The target's site is a difficult surface to grip. Much of it is formed by helices that present small alanine side chains, which offer a binder little to hold. A few larger hydrophobic residues break up that shallow surface, and charged side chains of both signs sit around it. A binder therefore has to fit closely against the small residues while placing suitable partners near the charges.

The target was a GNAT family N-acetyltransferase from Cardiobacterium, possibly a single domain of it. The binder was a 67-residue minibinder.

Target sequence: MADLTYRTMTAADILAALALWRSIPGLALDAADEPAALAAFLERNPELSEVALANGNIIATLLCGEDGRRATFYHLAVAEHWRGHGIAHHLLTRAENRLRARGITKMRLLVLGDNALGNAYWPKQGWRQQTELNYYSKSLI

Starting binder sequence: SMSPAEQRQEARELVAELREKMRRLAASGQGGSREFRIYAKLYRAVAAALGEDPAAVERFVEELRRQ

Computed backbone of the complex, before any changes:
């Protein structure tokens, strides 16, 4: 099988990551995913985001940030051909280990309500839906 | 579903955009700003992927930063 490697994401990976995300149906991109915004995110959150590569090509990502209180994951994405190989689990394990080393004890993420696969996946990984909270957002642009 | 040629064109366009943004910051005395530093980091990464000369890339960044 192809040479599969894992490492932290850097600014050099941004365009390849965007290409992957655009290829995934239903993955929403917004202003926070513009290249300079992603570069700023990675600088603020060094060594937390992950990529998986096959034959030197990015085939999976996990964005991770933390604010000293909690971590948040974004864009856990695996190229279609590579799904079902445990790659998402491996990316998550790598990020969780780094978060533990920083003293972060809680992680969070959002899943679209109509994403049946995502809403089935996360509980099987031991994640709990926070049904006692409402999510509110407001645009500053 | 971008071809390799389309991906290279996107990278060239981003390089041009980043160079312009850095010039504008430098012209306004902001060559030492965090915003300039972020643009420069991204510019270095994308220019390297396009095979641009690292010395020329660094000259561009440093000459603007010192303005």
């Amino acid at each position: 099988m192809a040479d599969l490697t894992y490492r932290t994401m850097t600014a050099a990976d941004i365009l390849a990551a965007l290409a992957l995300w655009r290829s995934i149906p239903g993955l929403a991109l917004d202003a926070a995913d513009e290249p300079a915004a992603l570069a700023a995110f990675l600088e603020r959150n060094p060594e937390l985001s992950e990529v998986a590569l096959a034959n030197g090509n990015i085939i999976a990502t996990l964005l991770c940030g933390e604010d000293g209180r909690r971590a948040t994951f974004y864009h856990l994405a695996v190229a279609e051909h590579w799904r079902g190989h445990g790659i998402a689990h491996h990316l998550l394990t790598r990020a969780e280990n780094r978060l533990r080393a920083r003293g972060i004890t809680k992680m969070r993420l959002l899943v679209l309500g109509d994403n049946a696969l995502g809403n089935a996946y996360w509980p099987k990984q031991g994640w709990r839906q926070q049904t006692e909270l409402n999510y509110y957002s407001k645009s500053l642009i | 579903s971008m071809s390799p040629a389309e991906q290279r064109q996107e990278a060239r366009e981003l390089v041009a955009e980043l160079r312009e943004k850095m010039r504008r910051l430098a012209a306004s005395g902001q060559g030492g700003s965090r915003e300039f530093r972020i643009y420069a980091k991204l510019y270095r990464a994308v220019a390297a992927a396009l095979g641009e000369d690292p010395a020329a890339v660094e000259r561009f960044v440093e000459e603007l930063r010192r303005q």

All the structures, and every gain, loss or tie described here, came from computation; nothing was measured at the bench.

The target's site was made up of A11, A12, I14, L15, R22, P35, A36, A39, A40, E43 and R44. In the starting model, helix 1 of the binder supplied E10, paired in a salt bridge with target R22, and L14, set against target L15 and P35. Helix 2 supplied the rest. Binder I38, Y39, L42, A45 and V46 covered the alanines, L15 and P35, while binder R37 and K41 both formed salt bridges with target E43. Binder R34 lay close to target R44, which carries the same positive charge.

## Variant 1: A11L

After A11L, the binder was predicted to hold on to the target far more loosely than the best design so far, which at this point was the starting design. Binder A11 is on helix 1, and its small side chain had made only slight contact with target L15. With leucine there, the model no longer settled on a trustworthy placement against the target, so no new contacts could be read. A likely reason is size: leucine is much bulkier than alanine and may not have fitted where the helix ran close to the target. The starting design was kept.

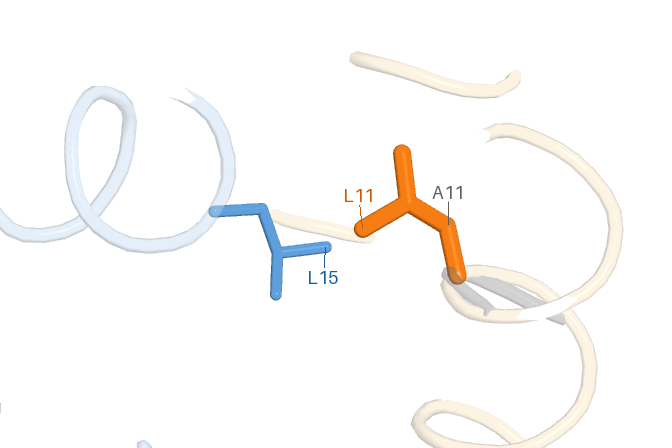
Close-up of A11L laid onto the earlier design's pose, with the old side chain in gray, the new one in orange and target L15 in blue. Only one of the repeated predictions is pictured each time, with dashes for its possible hydrogen bonds; the text goes by what most predictions agree on, which may be fewer bonds.

## Variant 2: R34F

R34F greatly improved predicted binding. Binder residue 34 is on helix 2, where the arginine had sat near target R44, positive beside positive. The phenylalanine instead rested against target A40, E43 and R44. The mutation removed a like-charge clash and added a broad hydrophobic surface, and the gain probably came from one or both of those changes. F34 was carried forward, and this variant became the best design so far.

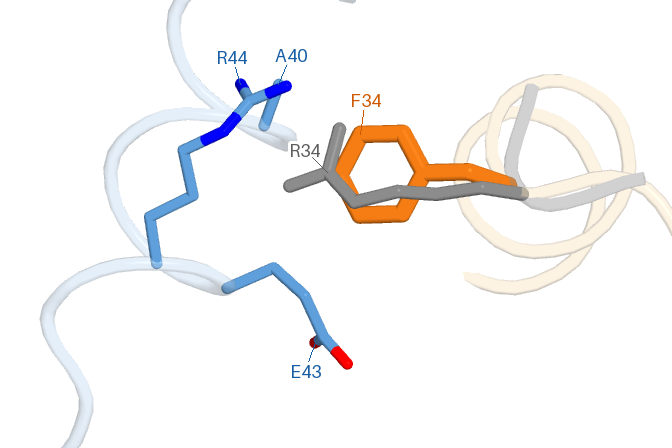
Close-up of R34F with target A40, E43 and R44.

## Variant 3: Y39W

Predicted engagement of the target by the Y39W variant waned sharply. Binder Y39, on helix 2, had lain against target A36. Tryptophan is also aromatic, yet it kept only a marginal contact with that alanine. The larger ring system was probably too big to settle where tyrosine had fitted. Y39 was retained.

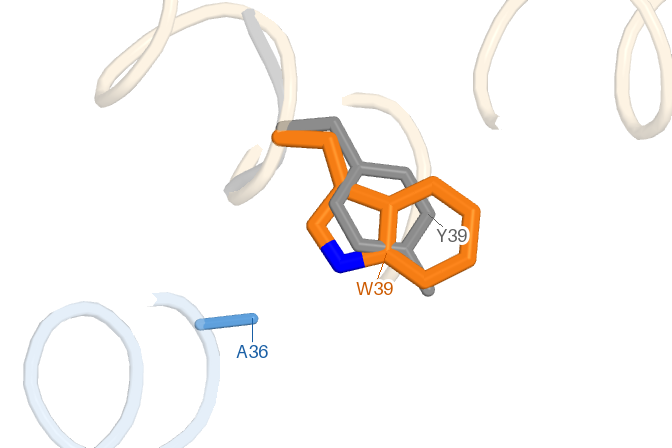
Close-up of Y39W with target A36.

## Variant 4: F34D

After F34D, the binder was predicted to hold on to the target far more loosely than the best design so far. The mutation replaced the phenylalanine that had covered target A40, E43 and R44 with a short, negatively charged side chain. No dependable placement of the binder emerged, so the fate of the individual contacts could not be read. Aspartate cannot provide the hydrophobic surface of phenylalanine, and that loss is the likeliest reason for the decline, even with the positive charge of target R44 nearby. F34 stayed.

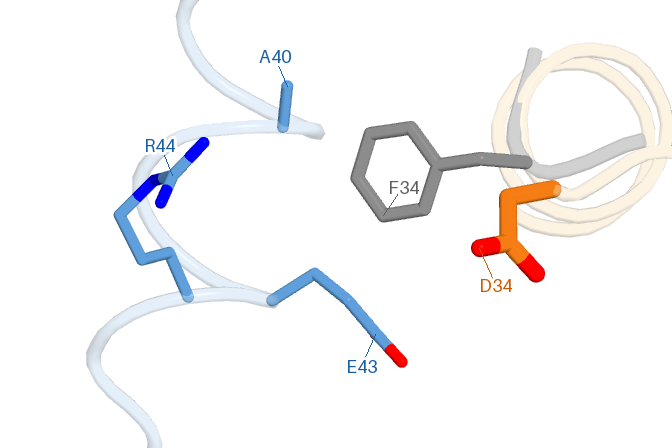
Close-up of F34D with target A40, E43 and R44.

## Variant 5: K41R

K41R weakened predicted binding, by a plain margin rather than a drastic one. Binder K41, on helix 2, had formed a salt bridge with target E43, and arginine formed one too. The charge and the pairing were both preserved, so the listed contacts do not explain the decline. The result did show that keeping this salt bridge was not enough to keep the predicted strength. K41 remained in place.

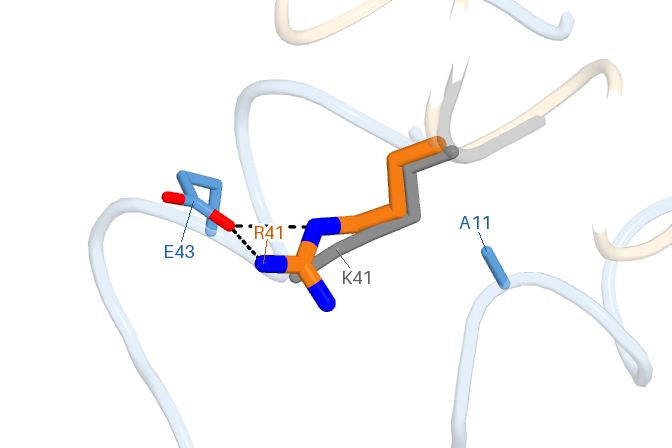
Close-up of K41R with target A11 and E43.

## Variant 6: L42V

Predicted engagement of the target by the L42V variant waned severely. Binder L42, on helix 2, had nestled against target P35 and A39. Valine is hydrophobic as well, but shorter, and with it the model lost any reliable arrangement of the two proteins. The probable reason is reach: the smaller side chain may have filled less of the space beside the proline and alanine. L42 was kept.

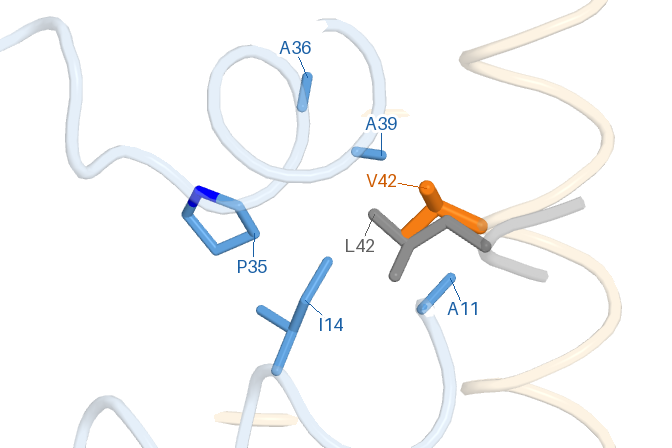
Close-up of L42V with target A11, I14, P35, A36 and A39.

## Variant 7: L14F

After L14F, the binder was predicted to hold on to the target far more loosely than the best design so far. Binder L14 was the main hydrophobic residue that helix 1 contributed, touching target L15 and P35. Phenylalanine kept the greasy character but added a bulky ring, and the prediction no longer gave a believable docked position. Since polarity hardly changed, the size and shape of the ring are the likelier problem. L14 was retained.

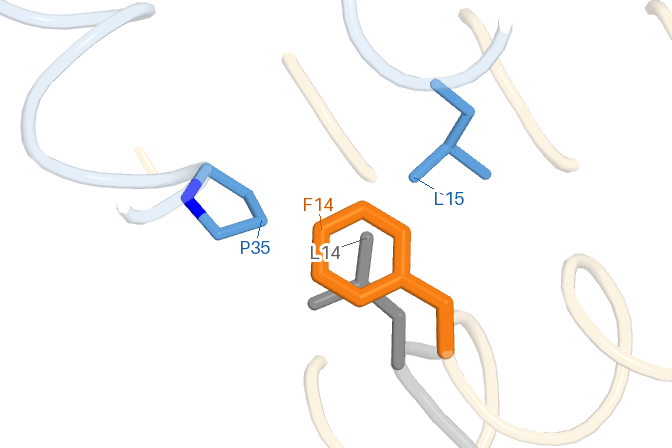
Close-up of L14F with target L15 and P35.

## Variant 8: L42A

L42A greatly weakened predicted binding. This mutation returned to the helix 2 residue beside target P35 and A39 and cut its side chain back further than valine had. Again the model could not place the binder with any assurance. Alanine leaves much less hydrophobic surface than leucine, which is the probable cause and agrees with the L42V result. L42 stayed in the best design so far.

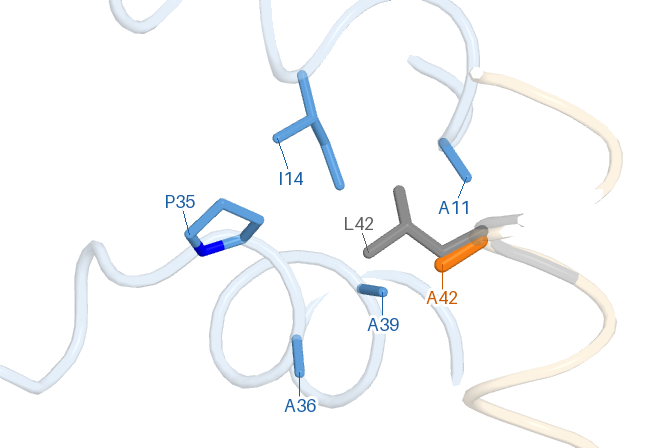
Close-up of L42A laid onto the earlier design's pose, with target A11, I14, P35, A36 and A39.

## Variant 9: K41E

Predicted engagement of the target by the K41E variant waned drastically. Binder K41 had paired its positive charge with the negative charge of target E43. Glutamate reversed the binder's charge, and no credible pose was left to examine. Repulsion between two negative side chains is the natural inference. K41 was kept.

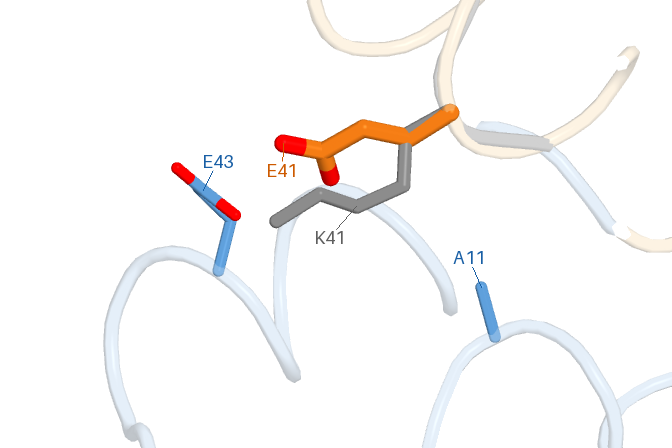
Close-up of K41E with the variant laid onto the earlier design's pose, showing target A11 and E43.

## Variant 10: E10A

After E10A, the binder was predicted to hold on to the target more loosely than the best design so far. Binder E10, on helix 1, had formed a salt bridge with target R22 at the edge of the site. Alanine has no charge and little reach, and it made no lasting contact with the target. Loss of the ion pair probably accounts for the decline. E10 was retained.

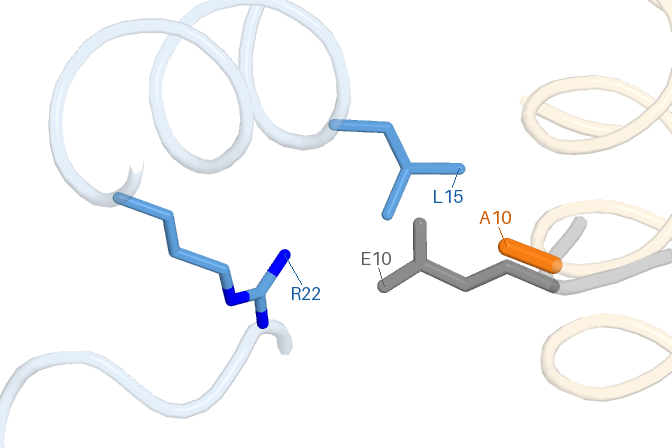
Close-up of E10A with target L15 and R22.

## Variant 11: Y39H

Y39H had essentially no effect on predicted binding. Histidine replaced tyrosine on helix 2 and still lay against target A36, as tyrosine had. Both side chains are aromatic, and histidine is not larger than tyrosine, so the position may accept a ring of modest size. With no clear advantage, the mutation was not carried forward, and Y39 remained.

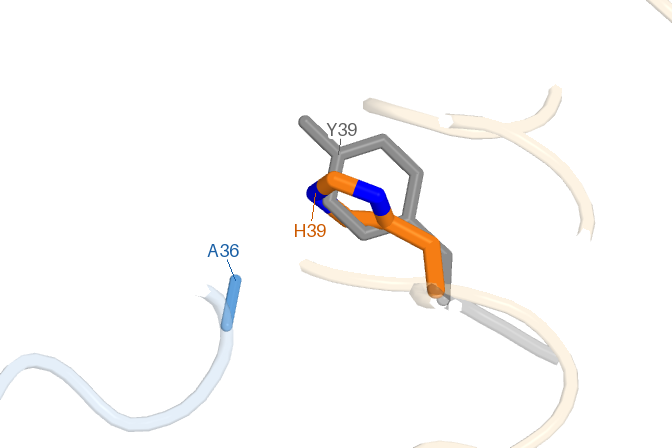
Close-up of Y39H with target A36.

## Variant 12: A49Q

Predicted engagement of the target by the A49Q variant intensified. Binder A49, towards the end of helix 2, had made no consistent contact with the target. The glutamine side chain formed a hydrogen bond to the backbone of target A12. Glutamine is longer than alanine and polar, so it could make a bond that alanine's side chain cannot, and this probably explains the gain. Q49 joined F34 in the best design so far.

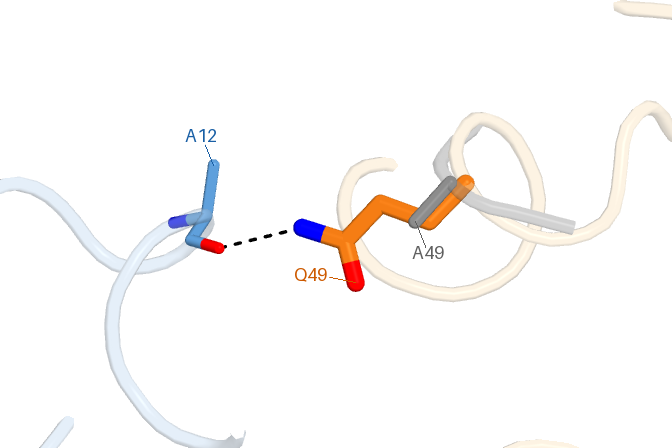
Close-up of A49Q with target A12.

## Variant 13: F34D

After F34D, now tried alongside Q49, the binder was predicted to hold on to the target more loosely than the best design so far. Phenylalanine had again been covering target A40, E43 and R44, and aspartate made no stable contact with any of them. The loss was smaller than when the same mutation was made without Q49, but it pointed the same way. The missing hydrophobic surface remains the simplest explanation. F34 was kept.

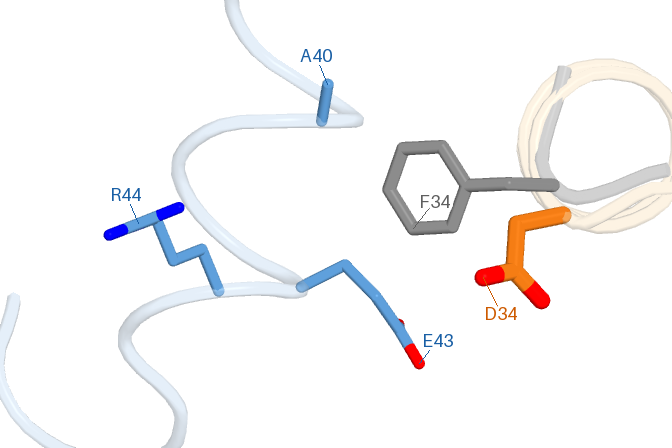
Close-up of F34D with target A40, E43 and R44.

## Variant 14: K41I

K41I improved predicted binding. The mutation gave up the salt bridge between binder K41 and target E43, and the new isoleucine only grazed target A11 and E43. Other contacts shifted as well. Binder R37 now lay against E43 and binder I38 against A36, while binder F34 lost its contact with E43. Isoleucine is uncharged and hydrophobic, which may suit a place beside an alanine, but its own contacts were too slight to account fully for the gain. I41 was carried forward with F34 and Q49.

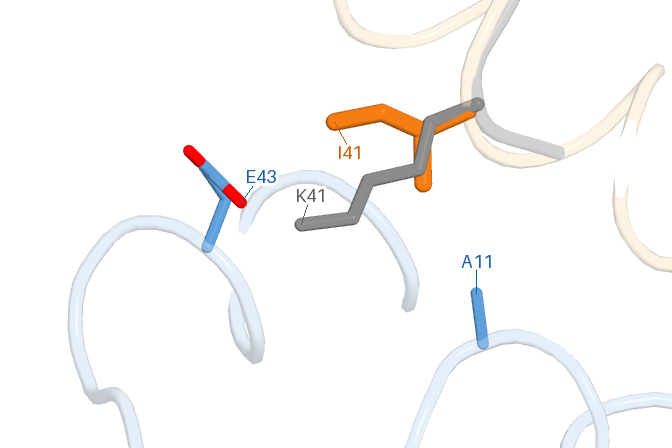
Close-up of K41I with target A11 and E43.

## Variant 15: Y39W

Predicted engagement of the target by the Y39W variant waned sharply, as it had before Q49 and I41 were present. Tryptophan once more made only a faint contact with target A36. Two neighboring contacts also disappeared: binder E10 with target L15, and binder I38 with target A36. Excess size remains the likely reason, since the smaller histidine had been tolerated here. Y39 was retained.

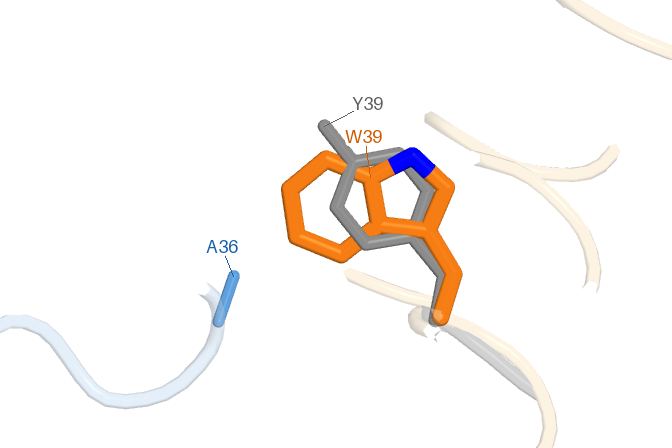
Close-up of Y39W with target A36.

## Variant 16: F34K

After F34K, the binder was predicted to hold on to the target more loosely than the best design so far. Phenylalanine had been resting against target A40 and R44, whereas lysine made no durable contact with the target. Lysine lacks the aromatic surface and brings a positive charge back towards R44, so either change could have contributed. F34 stayed.

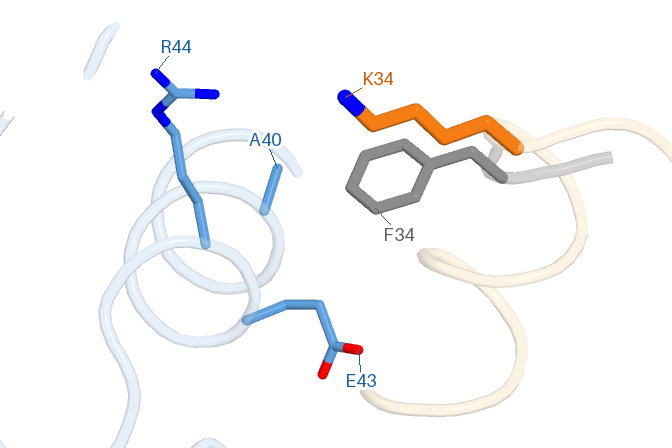
Close-up of F34K with target A40, E43 and R44.

## The final design

The overall best was the variant carrying R34F/A49Q/K41I, which was predicted to bind far more strongly than the starting design.

Final binder sequence: SMSPAEQRQEARELVAELREKMRRLAASGQGGSFEFRIYAILYRAVAAQLGEDPAAVERFVEELRRQ

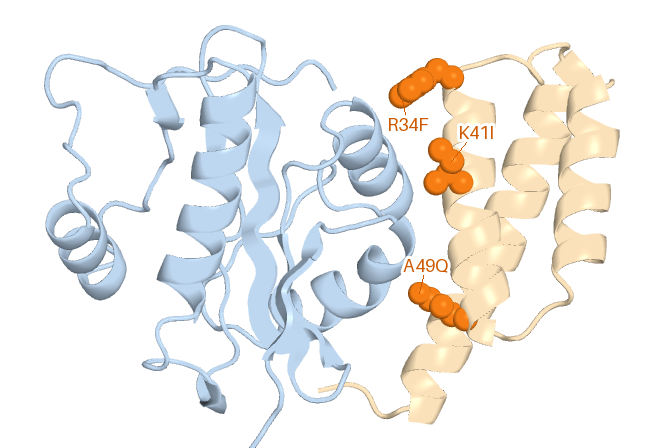
The whole final complex, with the target in pale blue, the binder in pale orange and the side chains that differ from the start shown as orange spheres.

## What this target wants from a binder

The predictions favored a closely fitted hydrophobic face with a few well-placed polar contacts at its edges. Binder positions 14 and 42 carried much of that face, against target L15, P35 and A39. Leucine was preferred at both: phenylalanine at 14, and valine or alanine at 42, were each predicted to be far worse. Binder I38, A45 and V46 also lined the interface, but they were never varied, so their importance remains untested.

Position 34 favored phenylalanine beside target A40 and R44. Arginine, aspartate and lysine all ranked below it, so a charged side chain of either sign is best avoided there. Position 39 suited a mid-sized aromatic ring against target A36, with tyrosine and histidine about equal and tryptophan predicted to be much worse in both settings. Leucine at position 11 also fared badly, which suggests that helix 1 has little spare room there.

Among the polar contacts, glutamate at position 10 was worth keeping for its salt bridge with target R22, and glutamine at 49 for its hydrogen bond to the backbone of A12. Position 41 calls for more caution. Isoleucine was predicted to be better than lysine, but it was tested only with Q49 already present, while arginine and glutamate were tested without it. The salt bridge from 41 to target E43 seems dispensable, perhaps because binder R37 still pairs with that residue, whereas a negative charge at 41 is best avoided.